Scientist: The target is D-3-phosphoglycerate dehydrogenase from Pseudomonadota, the enzyme that opens the serine synthesis pathway; this chain may be just one domain of it. The binder is a nanobody, and both chains are numbered sequentially as shown, not by an antibody scheme.
Target sequence: MNFPEVSLPLHGGRRLMHIHENRPGVLTALNQIFADQGVNIAAQYLQTSARMGYVVIDIEADSDVAEKALLAMKAIPGTIRARLLY
Starting nanobody: QVQLQESGGGLVQAGGSLRLSCAASGNTSGIFIMGWYRQAPGKEREFVAGIIGSGSTYYADSVKGRFTISRDNAKNTVYLQMNSLKPEDTAVYYCAVEAPSPLRPGAVEEYWGQGTQVTVSS

The predicted pose of the binder on its target:
Amino acid sequence: MNFPEVSLPLHGGRRLMHIHENRPGVLTALNQIFADQGVNIAAQYLQTSARMGYVVIDIEADSDVAEKALLAMKAIPGTIRARLLY
Amino acid sequence: QVQLQESGGGLVQAGGSLRLSCAASGNTSGIFIMGWYRQAPGKEREFVAGIIGSGSTYYADSVKGRFTISRDNAKNTVYLQMNSLKPEDTAVYYCAVEAPSPLRPGAVEEYWGQGTQVTVSS
């Protein structure tokens, strides 16, 4: 799946990506991961088609927090792919 | 480059146990996530379990309480202890790791093993 380029500055943060089936509750589960860890989302880009959703999320967090978030994202039902990009 | 070799798969009766191993070799410094995925016939590959450098673990709901991920940093090896196996656990199990990119500073690369078959008979 190809997604449009996201023109977000990335300095001093971590960037995660999530591709998921377009089903109820996935975006809520994604945002809850960061709320549960008390992590500020610095920027978020969302693009949705009829079948899939694509999210890029920039956070201000250390490596441990970003890595925990990534694993939690991978475990969400409906996840097609989740990556830590930076 | 990181190379991954899974082992420990096989045929087991329902209710049984297996322990999968995944040995990482090559340029293994900097690996910060190690995990297991599985792909059953006709299904998409799915996340099973993961472990980060600090030791925190995460599990798919379908395996919580039955599977345990662990790692031996000295051997660069991650394990999946699979207990109370069910026929629906039948799949090819893949090891994957995430590490800093050697080519793109700040970026993360993902490396995959070739998989090991687990078959659970009823």
What does the site look like?

Colleague: It combines a helix and neighbouring strands. The helix offers Ser63, Asp64, Glu67, Lys68, Leu70, Leu71, Ala72, Lys74 and Ala75; the strands offer Arg14 and the run from Arg81 to Tyr86. So there are greasy patches, two acids and plenty of positive charge. Every verdict on binding below is a prediction resting on a modelled interface score, and the structures are computed too; nothing here is measured.

Scientist: Start in CDR2, where the binder's Ser54 hydrogen-bonds to the target's Asp64. Suppose S54G were present. Would this binder become a poorer binder of the target?

Colleague: No, about as good as before, by prediction. Gly54 has no side chain to offer and keeps no steady contact with the target. The lost hydrogen bond was probably worth little here. The starting design remains the parent.

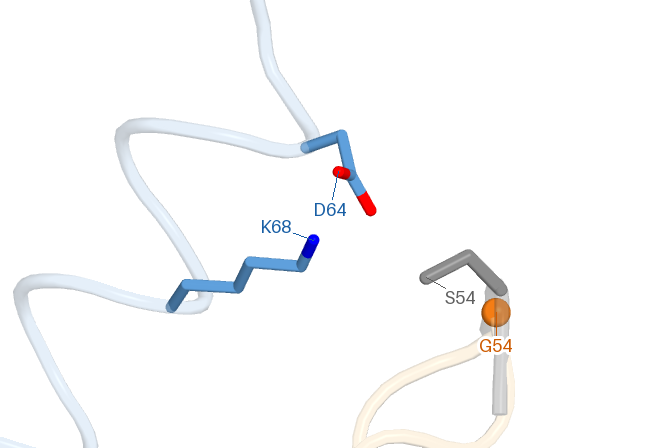
S54G in close-up, with the old side chain gray, the new one orange, and target residues Asp64 and Lys68 blue. Only one of the repeated predictions is pictured each time, with dashes for its possible hydrogen bonds; only those that persist from model to model count as bonds in the text.

Scientist: Same position, opposite approach: a long, charged side chain. Judge the S54K mutant: does predicted binding to the target drop?

Colleague: Yes, it is predicted to drop. Lys54 only grazes Asp64, so the serine's hydrogen bond goes without a firm replacement, despite the opposite charges. Ile33 of the binder gains contact with Leu71, which evidently doesn't compensate. The parent is unchanged.

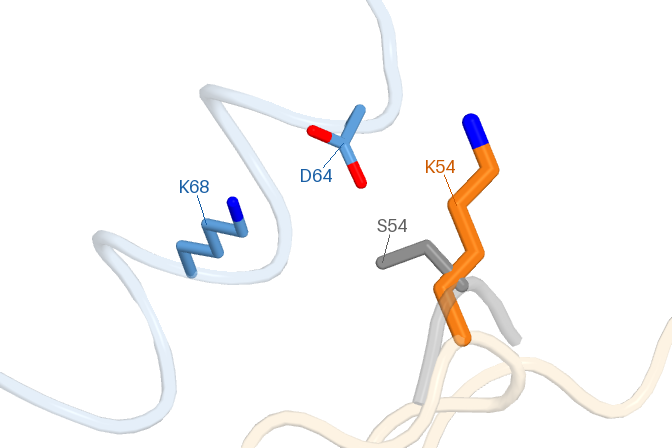
S54K in close-up, with target residues Asp64 and Lys68.

Scientist: Now two isoleucines: Ile33 in CDR1, resting on the target's Glu67 and Leu70, and Ile52 in CDR2, covering Glu67, Lys68 and Leu71. Evaluate the effect of I33Y plus I52Y on the affinity of the binder for the target.

Colleague: Predicted affinity decreases, by a large margin. The model finds no dependable placement for this mutant, so there are no new contacts to read. Two bulky rings may be too much for the space the isoleucines filled, but the pair can't be split. The parent stays.

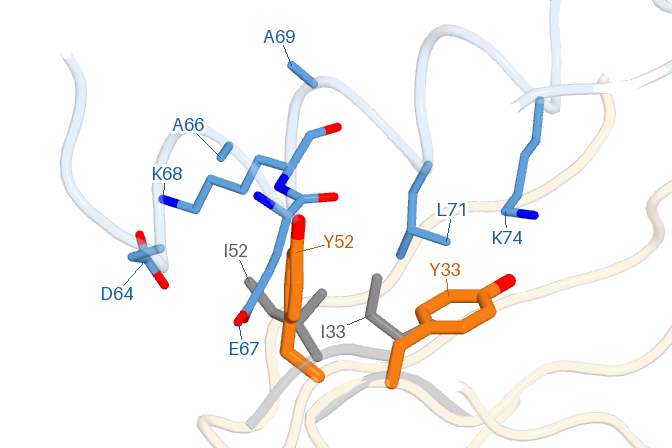
I33Y and I52Y laid onto the earlier design's pose, near target residues Glu67, Lys68, Leu71 and Lys74.

Scientist: Over to CDR3, where Gly106 sits at the margin, just reaching the target's Leu85 and Tyr86. Is G106R likely to make the binder stickier toward the target?

Colleague: No, predicted stickiness is likely unchanged. Arg106 reaches further, adding Leu10, Gly12 and Gly13 of the target, but every one of those contacts is marginal. Reach without a firm partner seems to buy nothing. The substitution is not carried forward.

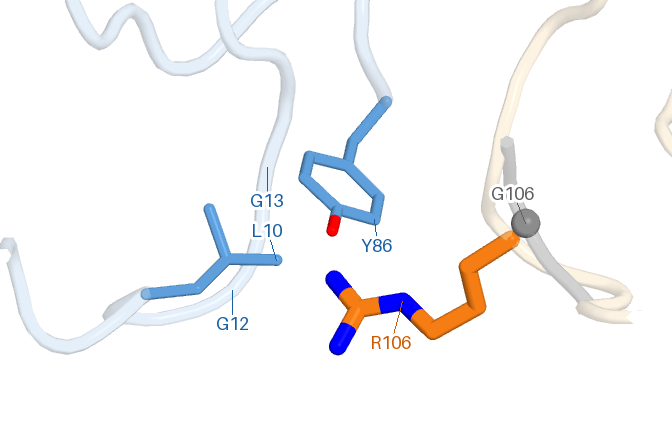
G106R in close-up, with target residues Leu10, Gly12, Gly13 and Tyr86.

Scientist: Back in CDR2, Gly50 and Ile51 each make slight contact with the target's Leu71. Give me a call on G50S with I51A: keep, cut, or indifferent?

Colleague: Cut; predicted binding worsens badly. The mutant has no trustworthy modelled pose. The original contacts are too slight to explain such a large fall, and the two substitutions can't be told apart. The parent holds.

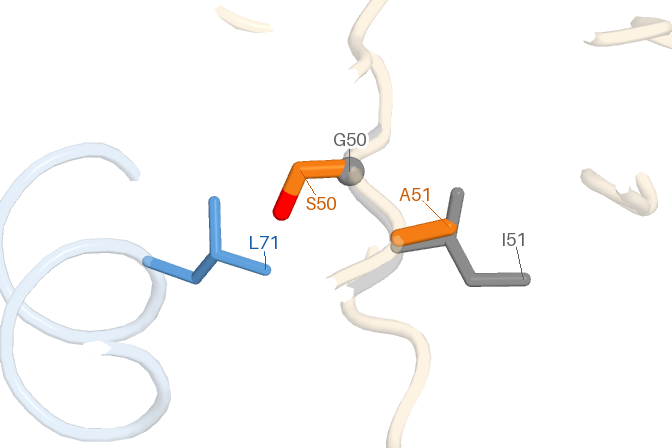
G50S and I51A laid onto the earlier design's pose, beside target residue Leu71.

Scientist: Tyr58, also in CDR2, lies over the target's Lys68, Leu71 and Ala72. Suppose S54G and Y58W were present together. Would this become a poorer binder?

Colleague: Yes, a far poorer one, according to the prediction. No reliable arrangement emerges at the interface. S54G alone was predicted neutral, so suspicion falls on the larger tryptophan ring or on the combination. The parent still has Ser54 and Tyr58.

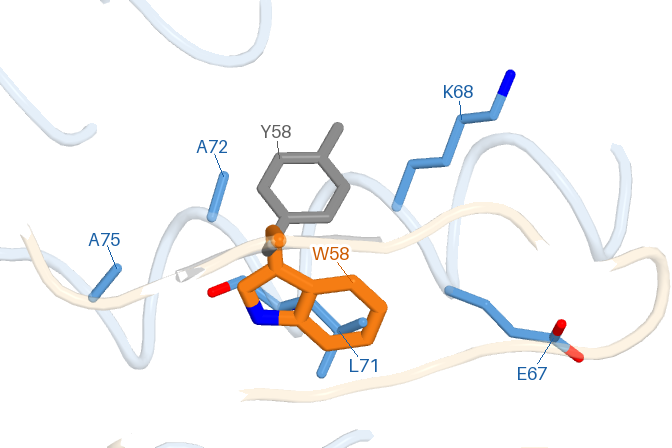
Y58W laid onto the earlier design's pose, near target residues Glu67, Lys68, Leu71, Ala72 and Ala75.

Scientist: Phe32 in CDR1 touches both the target's Glu67 and its Leu84. Judge the F32V, I51L mutant: does predicted binding drop?

Colleague: Yes, it is predicted to drop. Val32 still meets Glu67 but loses Leu84, plausibly because it is smaller than phenylalanine. Leu51 grazes Leu71 just as Ile51 does. The visible loss is at position 32, though the pair was only judged together. The parent remains as it was.

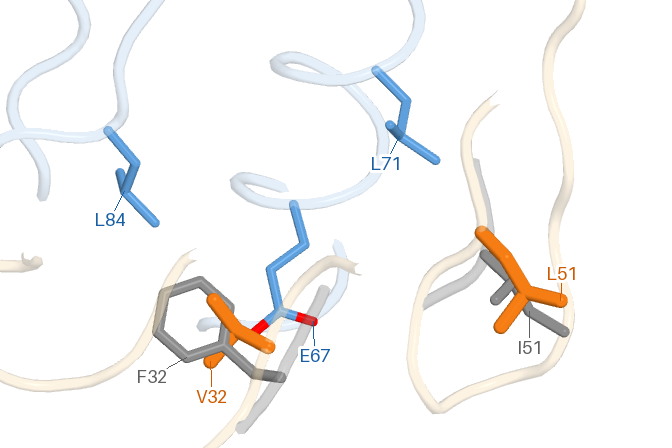
F32V and I51L in close-up, with target residues Glu67, Leu71 and Leu84.

Scientist: Return to Gly106, this time with a greasy side chain. Evaluate the effect of G106L on affinity for the target.

Colleague: Predicted affinity decreases. Leu106 makes the same marginal contacts with Leu85 and Tyr86 as the glycine, so the contacts don't explain the decline. Gly106 stays in the parent.

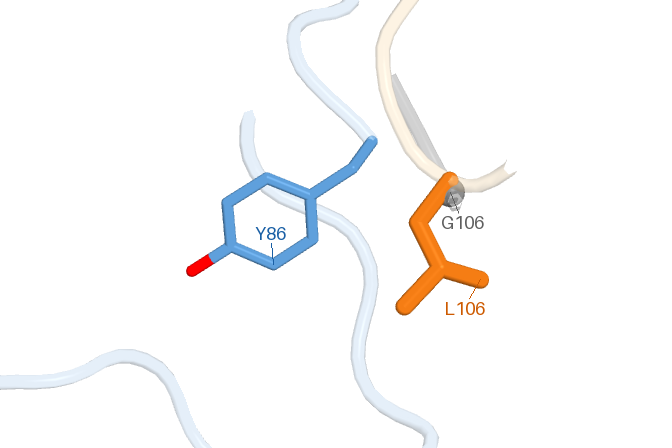
G106L in close-up, with target residue Tyr86.

Scientist: Next, Y58F, which removes only the tyrosine's hydroxyl, together with A107S in CDR3, where Ala107 rests on the target's Tyr86. Is the pair likely to make the binder stickier?

Colleague: No, likely less sticky, in the model's estimate. Phe58 keeps Lys68, Leu71 and Ala72, whereas Ser107 gives up Tyr86 for a slight touch on Leu85. A polar serine may suit that aromatic contact less well, but the lost hydroxyl could matter too. Neither substitution is kept.

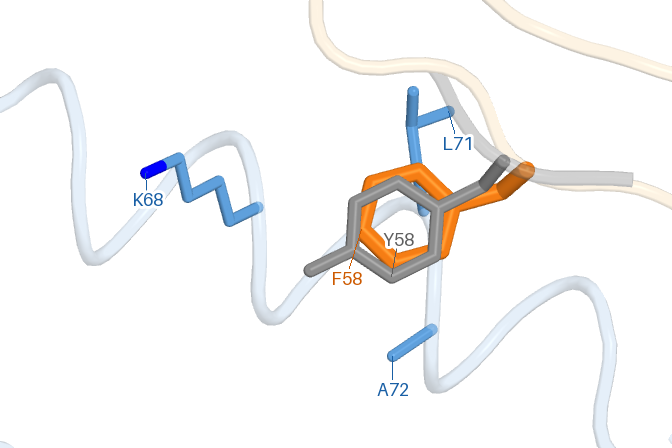
Y58F in close-up, with target residues Lys68, Leu71 and Ala72.

Scientist: Position 58 again, with a flexible, charged chain replacing the ring. Give me a call on Y58K alone: keep, cut, or indifferent?

Colleague: Keep; predicted binding improves. Lys58 still covers Leu71 and Ala72 but no longer presses on Lys68, a residue of like charge. Elsewhere, Ile33 shifts from Glu67 to Leu71 and Lys74, and the binder's Glu98 adds a salt bridge to Arg83. Phe47 loses Leu71 and Ser54 loses Asp64, so it is a trade. Lysine's flexible, partly greasy chain probably suits this edge. The Y58K mutant is the new parent.

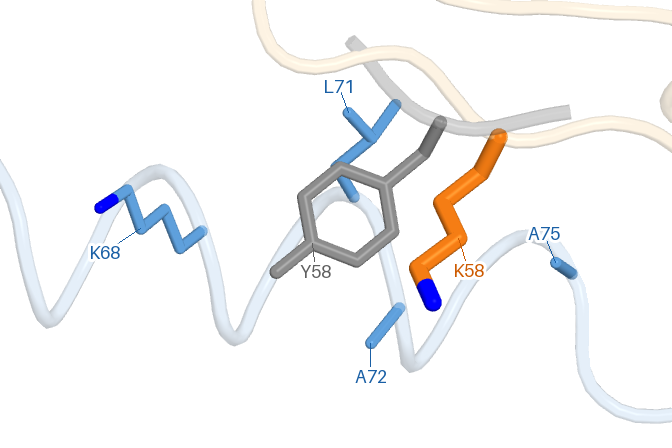
Y58K in close-up, with target residues Lys68, Leu71, Ala72 and Ala75.

Scientist: In that parent, Ile33 meets Leu70, Leu71 and Lys74, and Ile52 still covers Glu67, Lys68 and Leu71. Suppose I33S and I52T were present. Would this binder become a poorer one?

Colleague: Yes, much poorer, the prediction says. The interface can't be modelled with confidence. Both changes swap greasy bulk for small polar groups, and losing both at once may leave the leucines poorly covered. Which matters more is unknown. The Y58K design stays the parent.

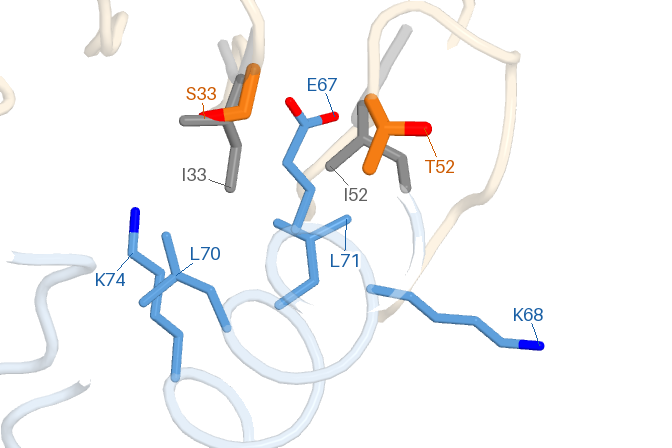
I33S and I52T in close-up, with target residues Glu67, Lys68, Leu70, Leu71 and Lys74.

Scientist: Val108 in CDR3 lies on the target's Leu84, and its backbone hydrogen-bonds to Arg83. Judge G50L with V108S: does predicted binding drop?

Colleague: Yes, it is predicted to drop steeply, with no dependable pose. Serine is a poorer greasy partner for Leu84 than valine, which may contribute, but G50L changes the other side of the interface at the same time. The parent keeps Gly50 and Val108.

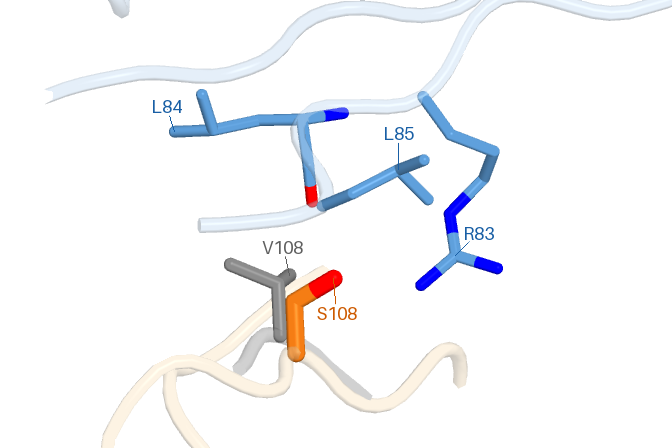
V108S laid onto the earlier design's pose, near target residues Arg83, Leu84 and Leu85.

Scientist: Phe32 still touches Glu67 and Leu84, and Gly50 still grazes Leu71. Evaluate the effect of F32N plus G50F on affinity for the target.

Colleague: Predicted affinity decreases sharply. Again the model commits to no placement. Asparagine gives up the greasy ring, while phenylalanine adds bulk where glycine has none; either could be responsible. The parent doesn't change.

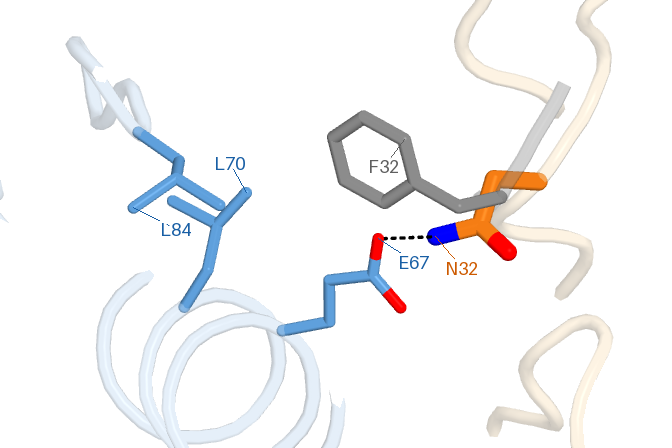
F32N in close-up, with target residues Glu67, Leu70 and Leu84.

Scientist: Now F32K with I52T, putting polar groups in both CDR1 and CDR2. Is this pair likely to make the binder stickier toward the target?

Colleague: Yes, likely stickier, as predicted. Lys32 keeps Glu67 and Leu84 and adds a hydrogen bond to Ser63, though it sits near Arg14, a like charge. Thr52 holds the same three neighbours as Ile52. Around them, Gly53 gains a backbone hydrogen bond to Glu67, Ser54 regains Asp64, and Ile33 swaps Lys74 for Glu67. Polar side chains plausibly suit this acidic stretch of helix, but the credit can't be divided. Both substitutions join Y58K in the new parent.

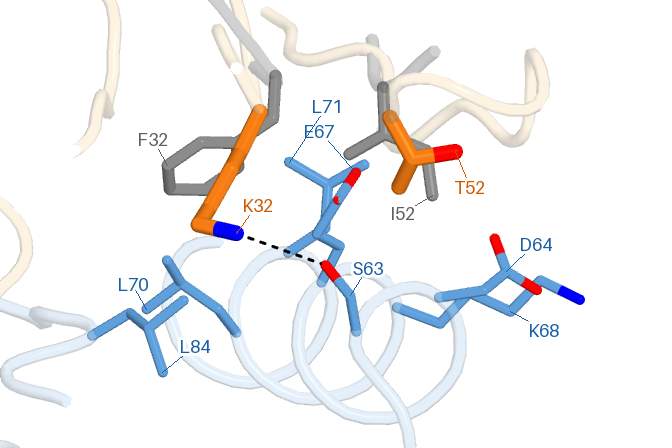
F32K and I52T in close-up, with target residues Ser63, Asp64, Glu67, Lys68, Leu71 and Leu84.

Scientist: Thr52 now covers Glu67, Lys68 and Leu71. Give me a call on T52R with G50Y: keep, cut, or indifferent?

Colleague: Cut; predicted binding worsens greatly, and no credible pose remains. Arginine brings length and a positive charge close to Lys68, and tyrosine brings bulk at position 50. Either might be to blame. Thr52 and Gly50 stay in the parent.

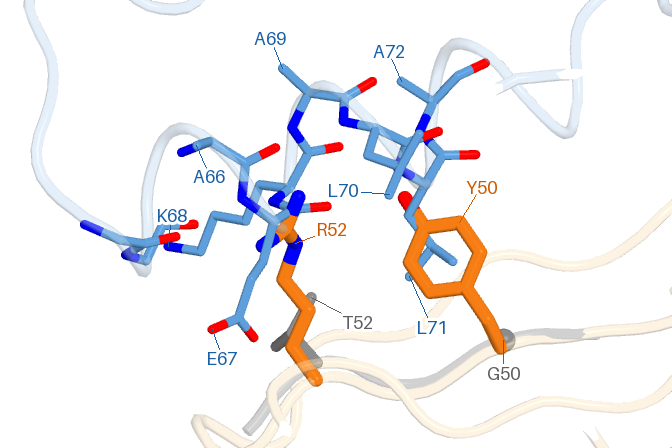
G50Y and T52R laid onto the earlier design's pose, near target residues Asp64, Glu67, Lys68 and Leu71.

Scientist: Ile33 now rests on Glu67, Leu70 and Leu71. In CDR3, Glu110 forms a salt bridge with Arg81 and lies along Arg83. Suppose I33H and E110K were present. Would this be a poorer binder?

Colleague: Yes, a far poorer one by prediction, with no interface the model trusts. E110K reverses the charge facing two arginines, so repulsion is a likely contributor, though I33H may add its own cost. The parent is untouched.

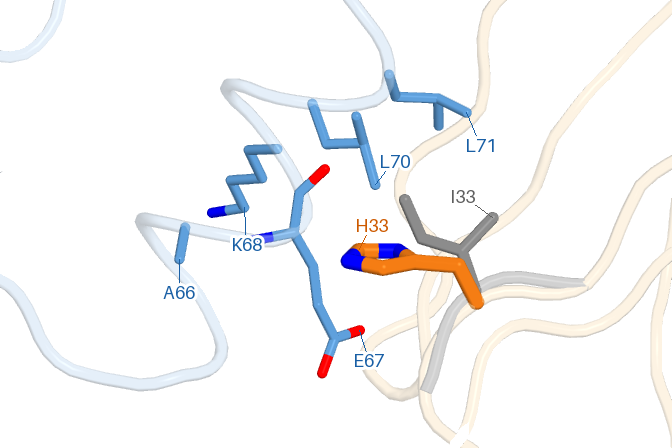
I33H laid onto the earlier design's pose, near target residues Glu67, Lys68, Leu70 and Leu71.

Scientist: Val108 now spans Leu84, Leu85 and Tyr86, with backbone hydrogen bonds to Arg83 and Leu85. Judge T52Y with V108I: does predicted binding drop?

Colleague: Yes, it is predicted to drop severely, and the modelled placement is unreliable. V108I is a mild change in size and T52Y a big one, so the tyrosine looks the likelier problem, but this pair doesn't settle it. The parent stays.

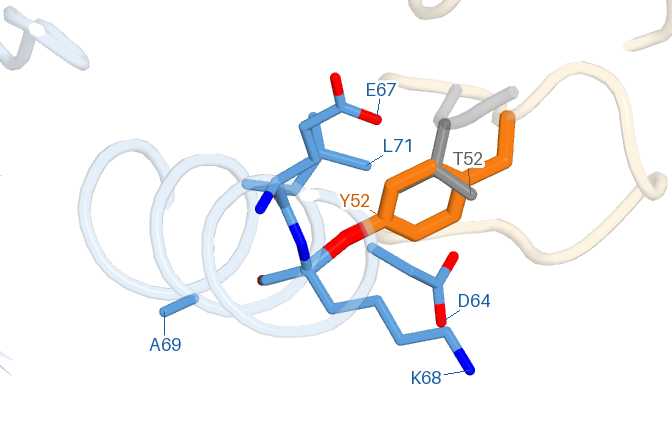
T52Y in close-up, with target residues Asp64, Glu67, Lys68, Ala69 and Leu71.

Scientist: Then take T52Y by itself. What is its predicted effect on affinity?

Colleague: Predicted affinity decreases, again by a large margin and without a dependable pose. So tyrosine at 52 is enough to cause a collapse in the prediction, probably through its bulk. What V108I does alone remains unknown. Thr52 is retained.

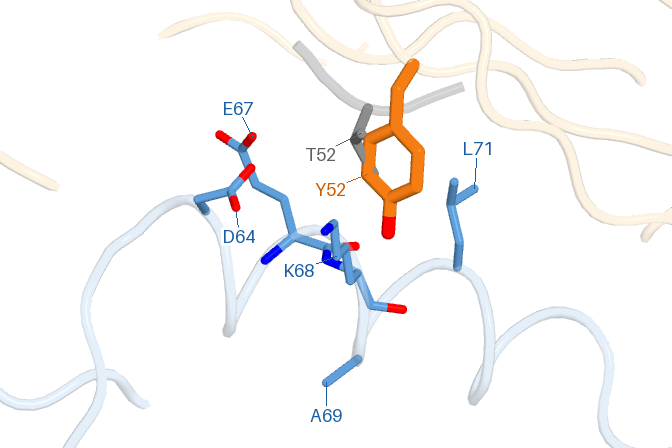
T52Y as a single substitution in close-up, with target residues Asp64, Glu67, Lys68, Ala69 and Leu71.

Scientist: Next, I33S alongside Y59V; Tyr59, in CDR2, only brushes the target's Ala75. Is this mutant likely to be stickier?

Colleague: Yes, likely stickier, again as a prediction. Ser33 gives up Leu70 and Leu71, but its backbone hydrogen-bonds to Glu67. Val59 has no steady contact. Tyr37, in the framework, now lies against Lys74, and Lys58 trades Ala72 for Ala75, while Lys32 loses Leu84. A smaller residue at 33 may let the backbone come close, but Y59V's share is unclear. Both substitutions enter the parent.

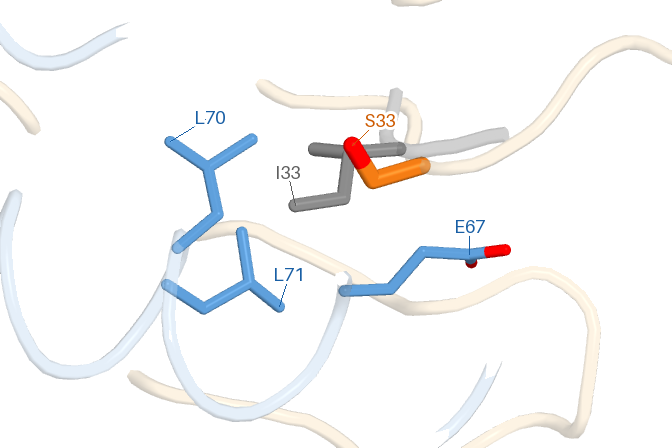
I33S in close-up, with target residues Glu67, Leu70 and Leu71.

Scientist: Which design stands as the overall best?

Colleague: That latest parent, carrying F32K, I33S, I52T, Y58K and Y59V. It is predicted to bind far better than the starting design, with a confidently modelled interface.
Final nanobody: QVQLQESGGGLVQAGGSLRLSCAASGNTSGIKSMGWYRQAPGKEREFVAGITGSGSTKVADSVKGRFTISRDNAKNTVYLQMNSLKPEDTAVYYCAVEAPSPLRPGAVEEYWGQGTQVTVSS

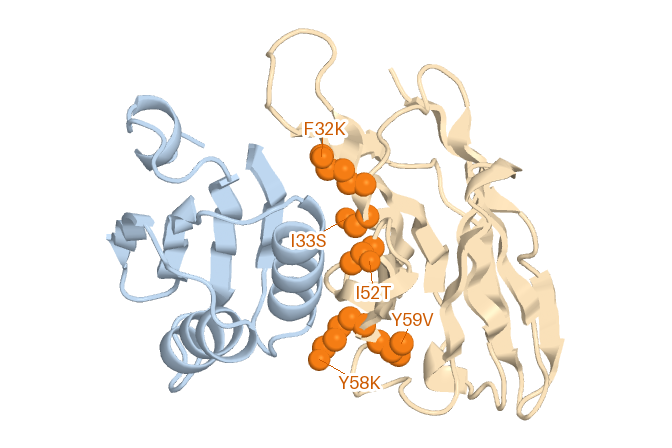
The whole final complex, with the target pale blue, the binder pale orange, and side chains that differ from the start shown as orange spheres.

Scientist: So what does this target want from a binder?

Colleague: Toward the helix, the predictions favor compact or flexible polar residues. Lys58 has the clearest support, since it improved the prediction alone. Lys32 and Thr52 came in together, and Ser33 came in with Val59. Context matters: I33S with I52T did badly while Phe32 and Tyr59 were present, yet serine and threonine coexist in the final design. At 54, serine or glycine is tolerated, but lysine is disfavored.

Scientist: And toward the strands?

Colleague: Keep acids facing the positive charges: Glu98 bridges Lys74 and Arg83, and Glu110 bridges Arg81. Keep Ala107 against Tyr86, and Val108 on Leu84, Leu85 and Tyr86 with its backbone hydrogen bonds. Their replacements were only tried in pairs, so that advice is tentative.

Scientist: What should be avoided?

Colleague: Tyrosine at 52, above all. Leave Gly50 alone: serine, leucine, phenylalanine and tyrosine all coincided with large predicted losses, though always beside another substitution. At 106, arginine gains nothing and leucine is predicted to hurt, so glycine is the safe choice.